Substitutions in a minibinder against YosS

The site on YosS, the SPbeta prophage-derived deoxyuridine 5'-triphosphate nucleotidohydrolase, poses a problem of mixed chemistry. Its strands expose aromatic and aliphatic side chains, while the neighbouring loops carry acids and amides. A binder has to cover the greasy surface and also accommodate polar groups that are costly to strip of water.

Target sequence: MQIKIKYLDETQTRINKMEQGDWIDLRAAEDVAIKKDEFKLVPLGVAMELPEGYEAHVVPRSSTYKNFGVIQTNSMGVIDESYKGDNDFWFFPAYALRDTKIKKGDRICQFRIMKKMPAVDLIEVDRLGNGDRGGHGSTGTK

Starting binder, 65 residues: SSGMEREARMTLKETRKLFGADTLMGKIAKKNFDKFMASRSPKKKREYLDILRNLLASYYKFKER

This is the structural model for those sequences.
């Protein structure tokens, strides 16, 4: 399976999928200083063409808050397959809980791809008709 | 100046306000604006204007969703 990747310029550290992980790290494309309680888009220096029928999900790394004091304001970035132009650059939307500086090349977030949700028809019912998964003794005495 | 030129100037100004003029996106917007102004082809001018529009739209895409 192939993902076409275009870097913003030749100065961007190239990224690759590690054999032992489901996520690929993304790096800040330039230095970004963020004051406490401020928001900035951190450029990631990439644009991608995902395989047909796939989307990308962007989340923080486990260390992102510890290292940079930022949270991702949209919870999870979703890059759909149509966002595939040469200038469709990726960003990390960062809110800072303390003064911080993110340096060019810092691994600020990560992504994976997933197949798009299949076509779904939601059928309203009054009851599901199943036993609860909940507490002890909610299901059968047999 | 033409309607396209007025829009290109306004789009550049807003993009630089939101991203910052000294950022990568601010500089990319300026480069594409300069290509817009230098182009003699209406078709190429429209292509550069579309790039400017896309850069500005990217701010709102990632800020709001």
């Amino acid at each position: 399976m192939q993902i076409k990747i275009k870097y913003l310029d030749e100065t961007q550290t190239r990224i690759n999928k590690m054999e032992q992980g489901d996520w690929i790290d993304l790096r800040a494309a330039e230095d970004v200083a963020i004051k406490k309680d401020e928001f900035k888009l951190v450029p990631l220096g990439v644009a991608m063409e995902l395989p047909e029928g796939y989307e990308a999900h962007v989340v923080p790394r486990s260390s992102t808050y510890k290292n940079f004091g930022v949270i991702q304001t949209n919870s999870m970035g979703v890059i759909d397959e149509s966002y595939k132009g040469d200038n469709d650059f990726w960003f990390f939307p960062a809110y800072a809980l303390r003064d911080t500086k993110i340096k060019k090349g810092d691994r600020i977030c990560q992504f994976r791809i997933m197949k798009k949700m299949p076509a779904v028809d939601l059928i309203e019912v009054d009851r599901l008709g199943n036993g609860d998964r909940g507490g002890h003794g909610s299901t059968g005495t047999k | 100046s033409s309607g396209m030129e007025r829009e290109a100037r306004m789009t550049l100004k807003e993009t630089r306000k939101l991203f910052g003029a000294d950022t990568l996106m601010g500089k990319i917007a300026k480069k594409n604006f300069d290509k817009f102004m230098a182009s003699r082809s209406p078709k190429k001018k429209r292509e550069y204007l579309d790039i400017l529009r896309n850069l500005l739209a990217s701010y709102y895409k990632f800020k709001e969703r």

All structures and effects on binding described here are computed predictions, not measurements.

At the start, binder Phe19 in helix 1 rests on target Leu41 and Phe91. Helix 2 covers target Leu8, and helix 3 runs from target Asn87 to Phe39. Each variant is built on the parent sequence, meaning the best design up to that point.

The Met25Ile, Ala38Lys, Ala57Gly variant's predicted grip on the target is looser than before. In the parent, Met25 of helix 2 touches target Leu8 and Phe91, while neither alanine makes a lasting contact. The variant cannot be placed reliably, so the loss cannot be traced to one substitution.

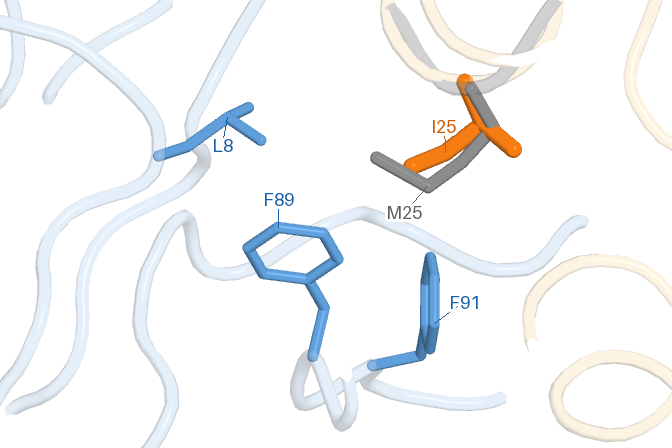
Met25Ile near target Leu8, Phe89 and Phe91, with the old side chain gray, the new one orange and target residues blue. Only one of the repeated predictions is pictured each time, with dashes for its possible hydrogen bonds; the text counts only contacts that most of the models share.

Scoring Leu24His suggests poorer predicted binding. Leu24 in helix 2 lies against target Leu8, Ala29 and Glu30, and its backbone hydrogen-bonds to that glutamate. A polar imidazole may suit this patch less well, though the variant has no dependable pose to confirm it.

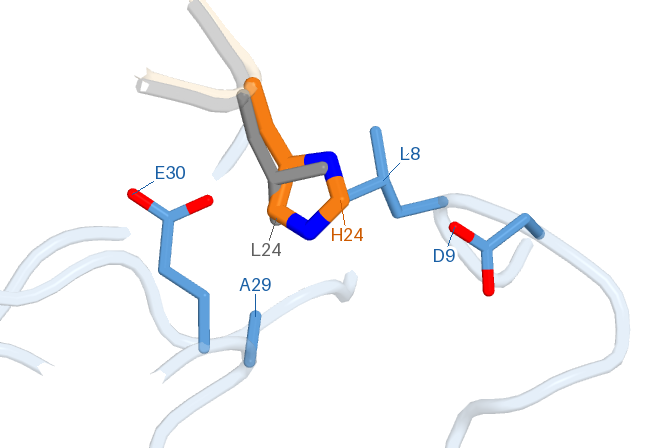
Leu24His near target Leu8, Ala29 and Glu30.

Introducing Met25Leu, Lys61Arg and Arg65Lys decreases the computed affinity. Besides the Met25 contacts, the parent has Lys61 of helix 3 against target Tyr83 and the terminal Arg65 grazing target Asn74. Each substitution keeps its chemical class, yet together they leave the binding mode uncertain.

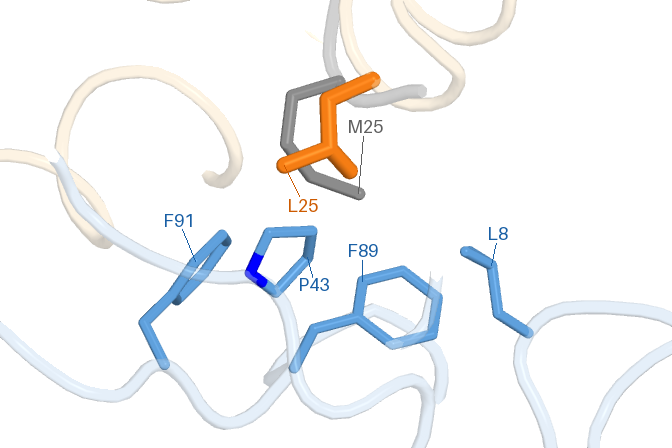
Met25Leu near target Leu8, Pro43, Phe89 and Phe91.

With Leu24Phe, Ile28Arg and Phe62Ala, the binder is expected to bind less avidly. Leu24 and Ile28 of helix 2 both meet target Leu8, and Phe62 of helix 3 sits among target Leu41, Ile79, Tyr83, Trp90 and Phe91. Added bulk, added charge or the missing ring could each explain why no clear pose emerges.

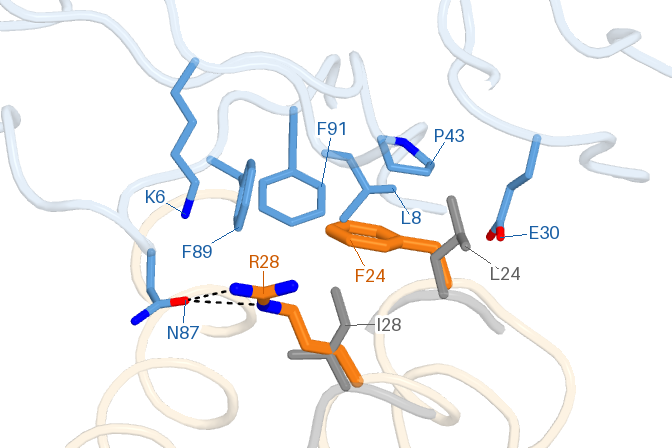
Leu24Phe and Ile28Arg near target Leu8, Glu30, Asn87 and Phe89.

Engineered into the parent sequence, Ser58Met loosens modelled binding. Ser58 in helix 3 hydrogen-bonds to target Tyr83. Methionine lacks the hydroxyl and may be too long for the space, although its placement is unresolved.

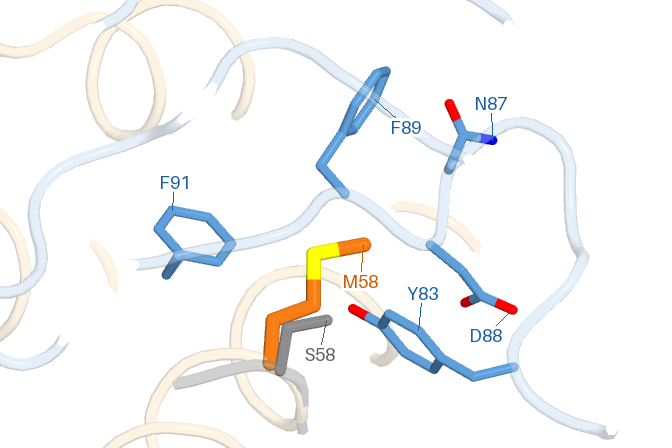
Ser58Met near target Tyr83, Phe89 and Phe91.

The Phe62Val variant's predicted grip is weaker than the parent's. No trustworthy complex results, but a short, branched valine probably cannot span the target's hydrophobic cluster from Leu41 to Trp90 as the ring does.

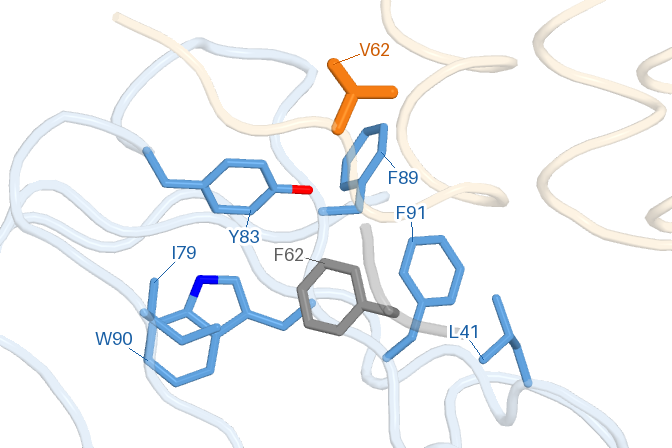
Phe62Val laid onto the parent's pose, near target Leu41, Ile79 and Trp90.

Scoring Phe62Leu also suggests poorer predicted binding. Leucine is larger than valine and still greasy, yet the pose is again uncertain. Hydrophobicity alone seems insufficient here, and the ring's size or flat face may matter.

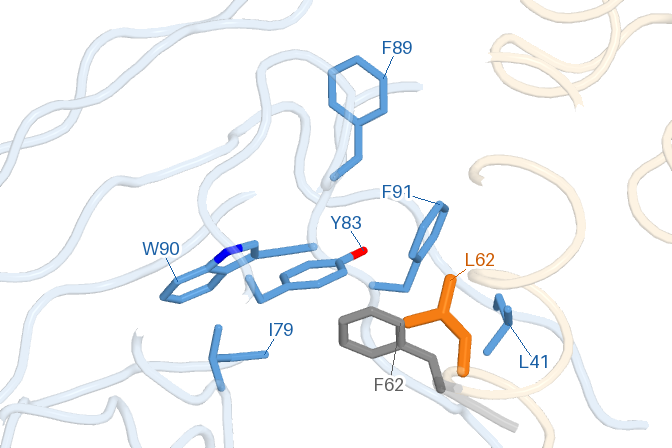
Phe62Leu laid onto the parent's pose, near target Tyr83, Trp90 and Phe91.

Introducing Phe19Ile, Thr23His and Phe62Tyr lowers the computed affinity. These remove the ring on target Leu41 and Phe91, alter a loop residue that brushes target Glu30, and add a hydroxyl to a ring in nonpolar surroundings. Their effects cannot be separated, and there is no reliable pose. The starting design remains the parent.

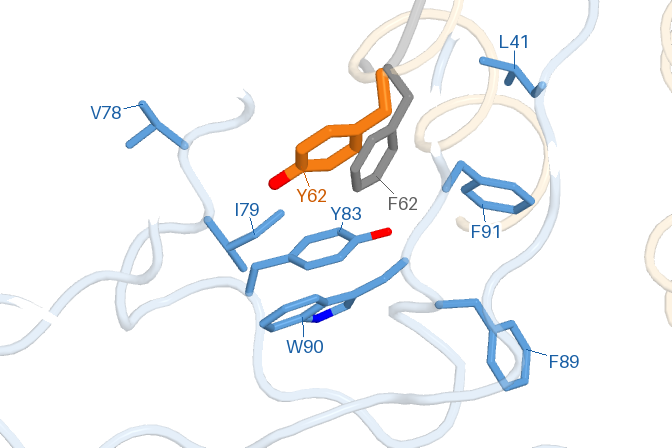
Phe62Tyr laid onto the parent's pose, near target Val78, Ile79 and Trp90.

With Ile51Ala, the binder is expected to bind far more avidly. Ile51 in helix 3 presses on target Asn87, whereas alanine has no persistent contact, and binder Leu55 also leaves target Phe89. Lost contacts do not explain a gain; possibly the isoleucine crowds the target's polar loop. Ile51Ala is carried forward.

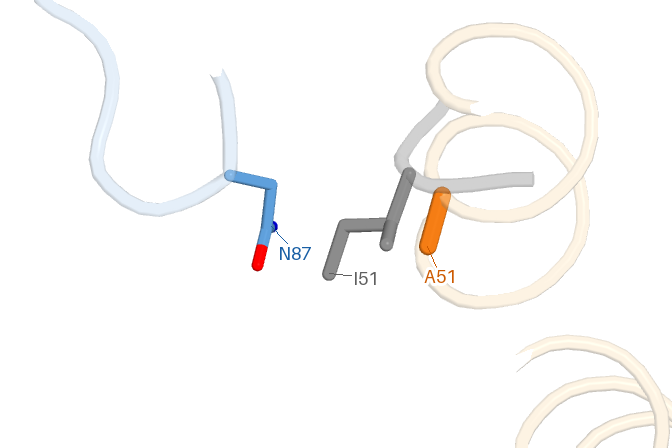
Ile51Ala beside target Asn87.

Engineered into this new parent, Arg65Gln tightens modelled binding. Arg65 makes a backbone hydrogen bond to target Asn74. Glutamine also bonds to that asparagine, settles against target Gly77 and Val78, and hydrogen-bonds to the valine's backbone. Elsewhere, binder Lys61 gains a salt bridge with target Asp80. A shorter amide, able to donate and accept hydrogen bonds, plausibly suits this exposed stretch of strand. Arg65Gln is kept.

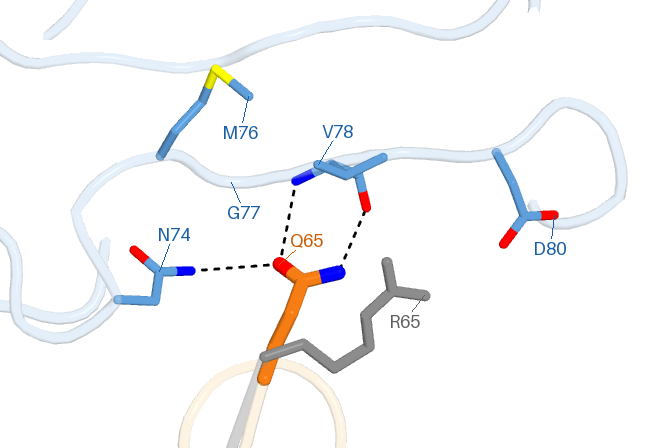
Arg65Gln near target Asn74, Gly77, Val78 and Asp80.

The Ile28Tyr variant's predicted grip is about as tight as before. The side chain trades target Leu8 for contact with target Phe89 and a hydrogen bond to target Asn87, while binder Lys61 loses its salt bridge. Gains and losses may cancel, and the parent is unchanged.

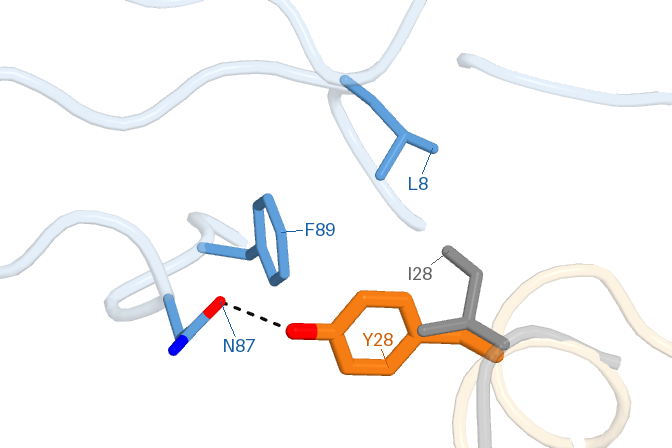
Ile28Tyr near target Leu8, Asn87 and Phe89.

Scoring Met25Ile alone suggests poorer predicted binding. Methionine reaches both Leu8 and Phe91 on the target, but isoleucine retains only the latter, and the salt bridge from binder Lys61 again disappears. Shorter reach is a plausible cause. Met25 stays in the parent.

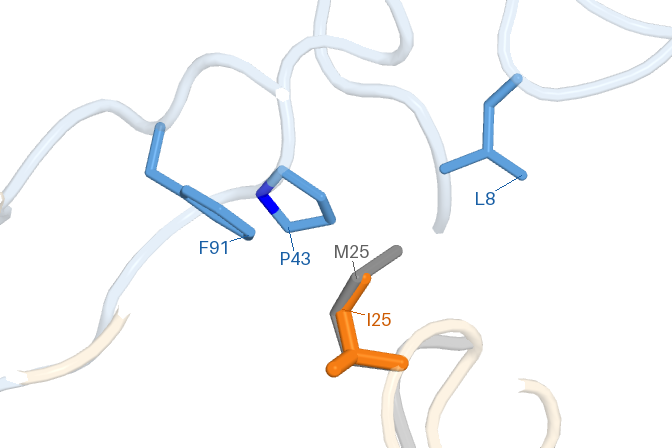
Met25Ile near target Leu8, Pro43 and Phe91.

Introducing Met25Ile, Ile28Tyr and Asn54Ala together increases the computed affinity. Ile25 again touches only target Phe91, but Tyr28 now covers target Leu8 as well as Asn87 and Phe89, with a hydrogen bond to the asparagine. In helix 3, Asn54 hydrogen-bonds to target Asp88 and the backbone of target Asn87, whereas alanine simply rests on Asn87. Binder Leu55 regains target Phe89, binder Ser58 exchanges its bond to target Tyr83 for contact with target Phe91, and the salt bridge is lost.

Alanine may let the helices settle so that tyrosine covers what isoleucine vacates. Asn54Ala is not tested alone, however, so the credit belongs to the combination. All three substitutions enter the parent sequence.

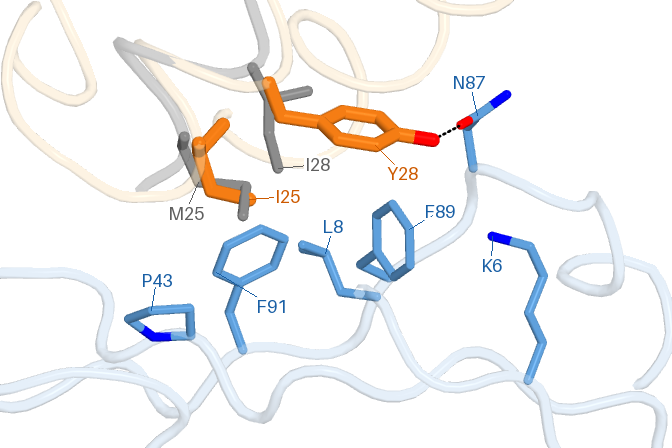
Met25Ile and Ile28Tyr near target Leu8, Asn87, Phe89 and Phe91.

With Tyr28Gly, the binder is expected to bind far less avidly. Glycine keeps none of tyrosine's contacts with target Leu8, Asn87 and Phe89, and binder Ala54 also parts from the asparagine. Removing the ring probably leaves a gap, and glycine may destabilize helix 2.

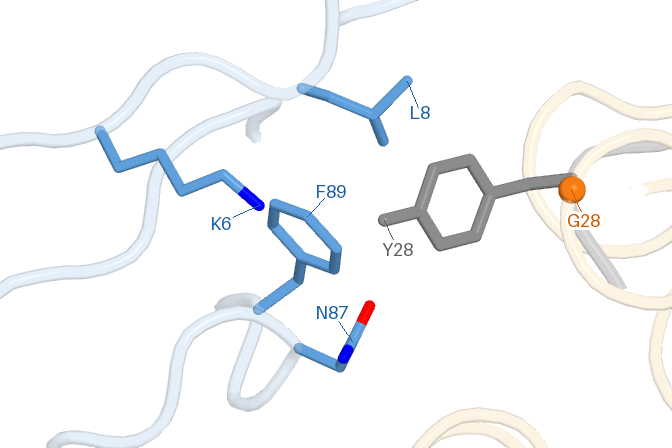
Tyr28Gly near target Leu8, Asn87 and Phe89.

Engineered into the parent sequence, Ala54Gln loosens modelled binding. Glutamine still touches target Asn87 and adds a hydrogen bond to target Asp88, while binder Ser58 returns from target Phe91 to Tyr83. This resembles the arrangement with Asn54, suggesting that a larger polar residue costs more in fit than its hydrogen bond repays.

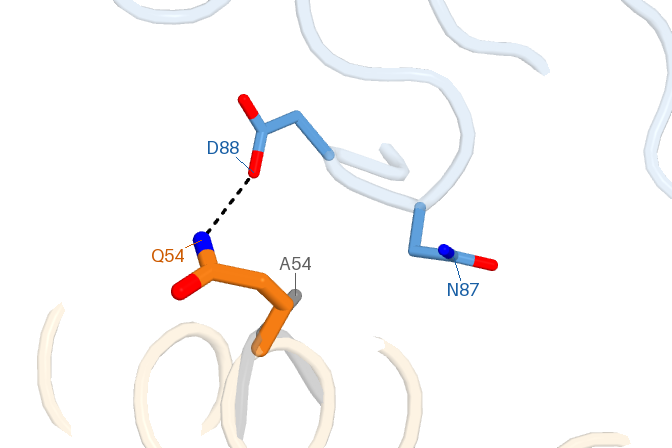
Ala54Gln beside target Asn87 and Asp88.

The Ile25Phe variant's predicted grip is looser than before. The ring keeps target Phe91 and adds target Leu8, Pro43 and Phe89. Meanwhile binder Phe19, Leu55 and Ser58 lose target Leu41, Phe89 and Phe91, respectively. The extra bulk appears to gain local contact by displacing the other helices.

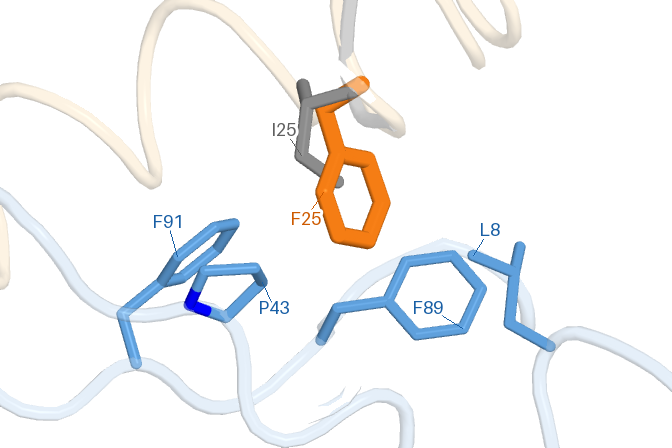
Ile25Phe near target Leu8, Pro43, Phe89 and Phe91.

Scoring Leu24Phe, Lys63Ile and Gln65Arg suggests much poorer predicted binding. Phe24 swaps target Ala29 for Asp9, and Ile63 in helix 3 adds target Leu41 to lysine's contact with target Phe39. Arg65 gives up target Gly77 and Val78. Binder Tyr28 leaves target Leu8, although binder Ser58 and Lys61 recover their polar interactions. Reversing the favorable Arg65Gln likely contributes, but the individual shares are unknown.

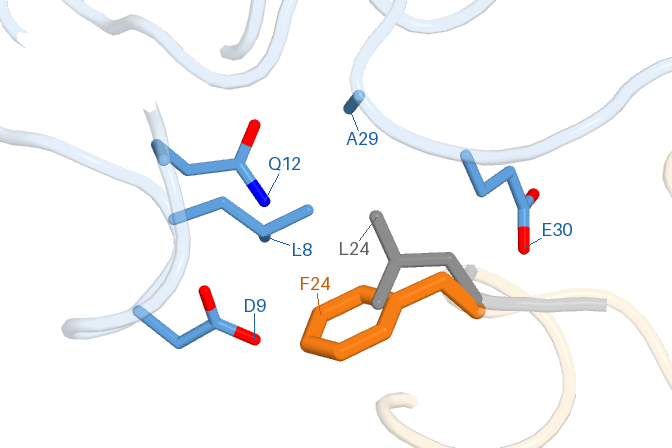
Leu24Phe near target Leu8, Asp9, Ala29 and Glu30.

Introducing Ala54Gly sharply decreases the computed affinity. Glycine scarcely reaches target Asn87, and distant contacts shift. Binder Thr23 meets target Glu30, binder Leu24 moves from target Leu8 to Asp9 and Gln12, and binder Phe19 and Ser58 lose target Leu41 and Phe91, respectively. Alanine's methyl group may both stiffen helix 3 and set the binder's position.

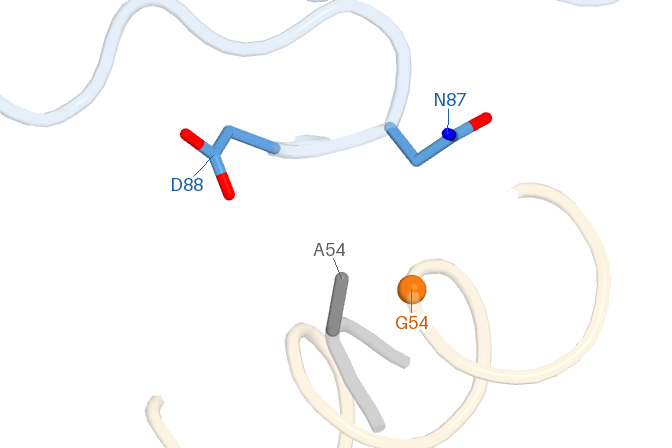
Ala54Gly beside target Asn87 and Asp88.

With Ser58Gln, the binder is expected to bind much less avidly. Glutamine keeps target Phe91 and both touches and hydrogen-bonds to target Tyr83. Binder Ile25 and Phe62 pick up target Pro43 and Pro93, but binder Leu55, Lys61 and Phe62 lose target Phe89, Tyr83 and Ile79, respectively. As may happen with methionine, the longer side chain seems to wedge helix 3 out of place.

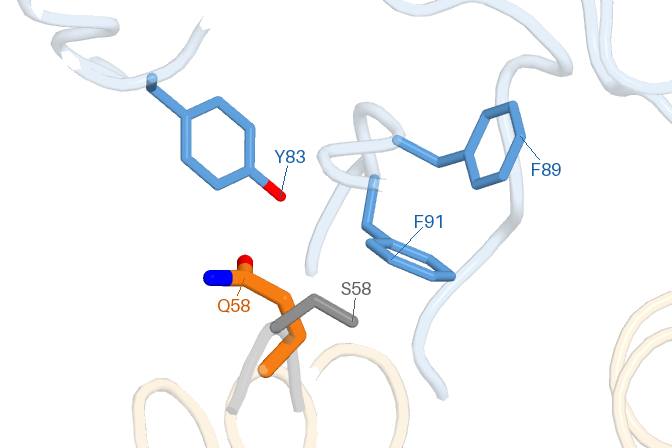
Ser58Gln near target Tyr83, Phe89 and Phe91.

The best design overall carries Met25Ile, Ile28Tyr, Ile51Ala, Asn54Ala and Arg65Gln. Its predicted binding is far better than the start's, and its interface is modelled with confidence.

Final sequence: SSGMEREARMTLKETRKLFGADTLIGKYAKKNFDKFMASRSPKKKREYLDALRALLASYYKFKEQ

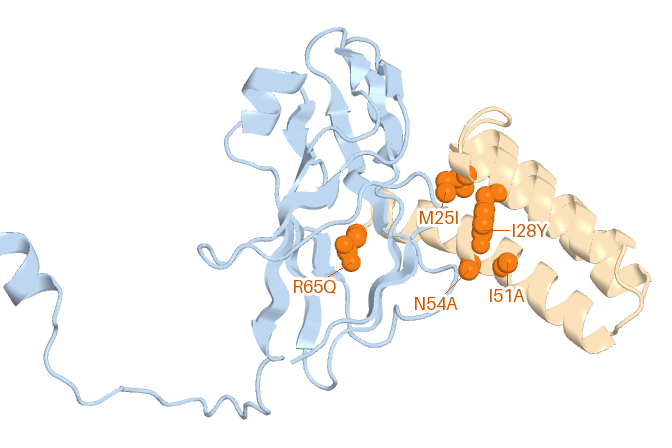
The final complex, with the target pale blue, the binder pale orange and side chains that differ from the start as orange spheres.

The predictions favor a binder with two aromatic anchors: Phe62 among target Leu41, Ile79, Tyr83, Trp90 and Phe91, and Tyr28, in combination with Ile25 and Ala54, across target Leu8, Asn87 and Phe89. Binder Phe19, Leu24, Leu55 and Tyr59 extend the hydrophobic cover, though of these only Leu24 is varied alone. Position 25 suits a medium-sized nonpolar residue, with the choice apparently depending on its neighbours.

Along helix 3, the predictions favor small side chains, with alanine at 51 and 54 and serine at 58. At position 65 they favor a glutamine that reaches the backbone of target Val78. They disfavor valine or leucine at 62, histidine at 24, phenylalanine at 25, glycine at 28 or 54, and long side chains at 54 or 58, even when these offer a new hydrogen bond.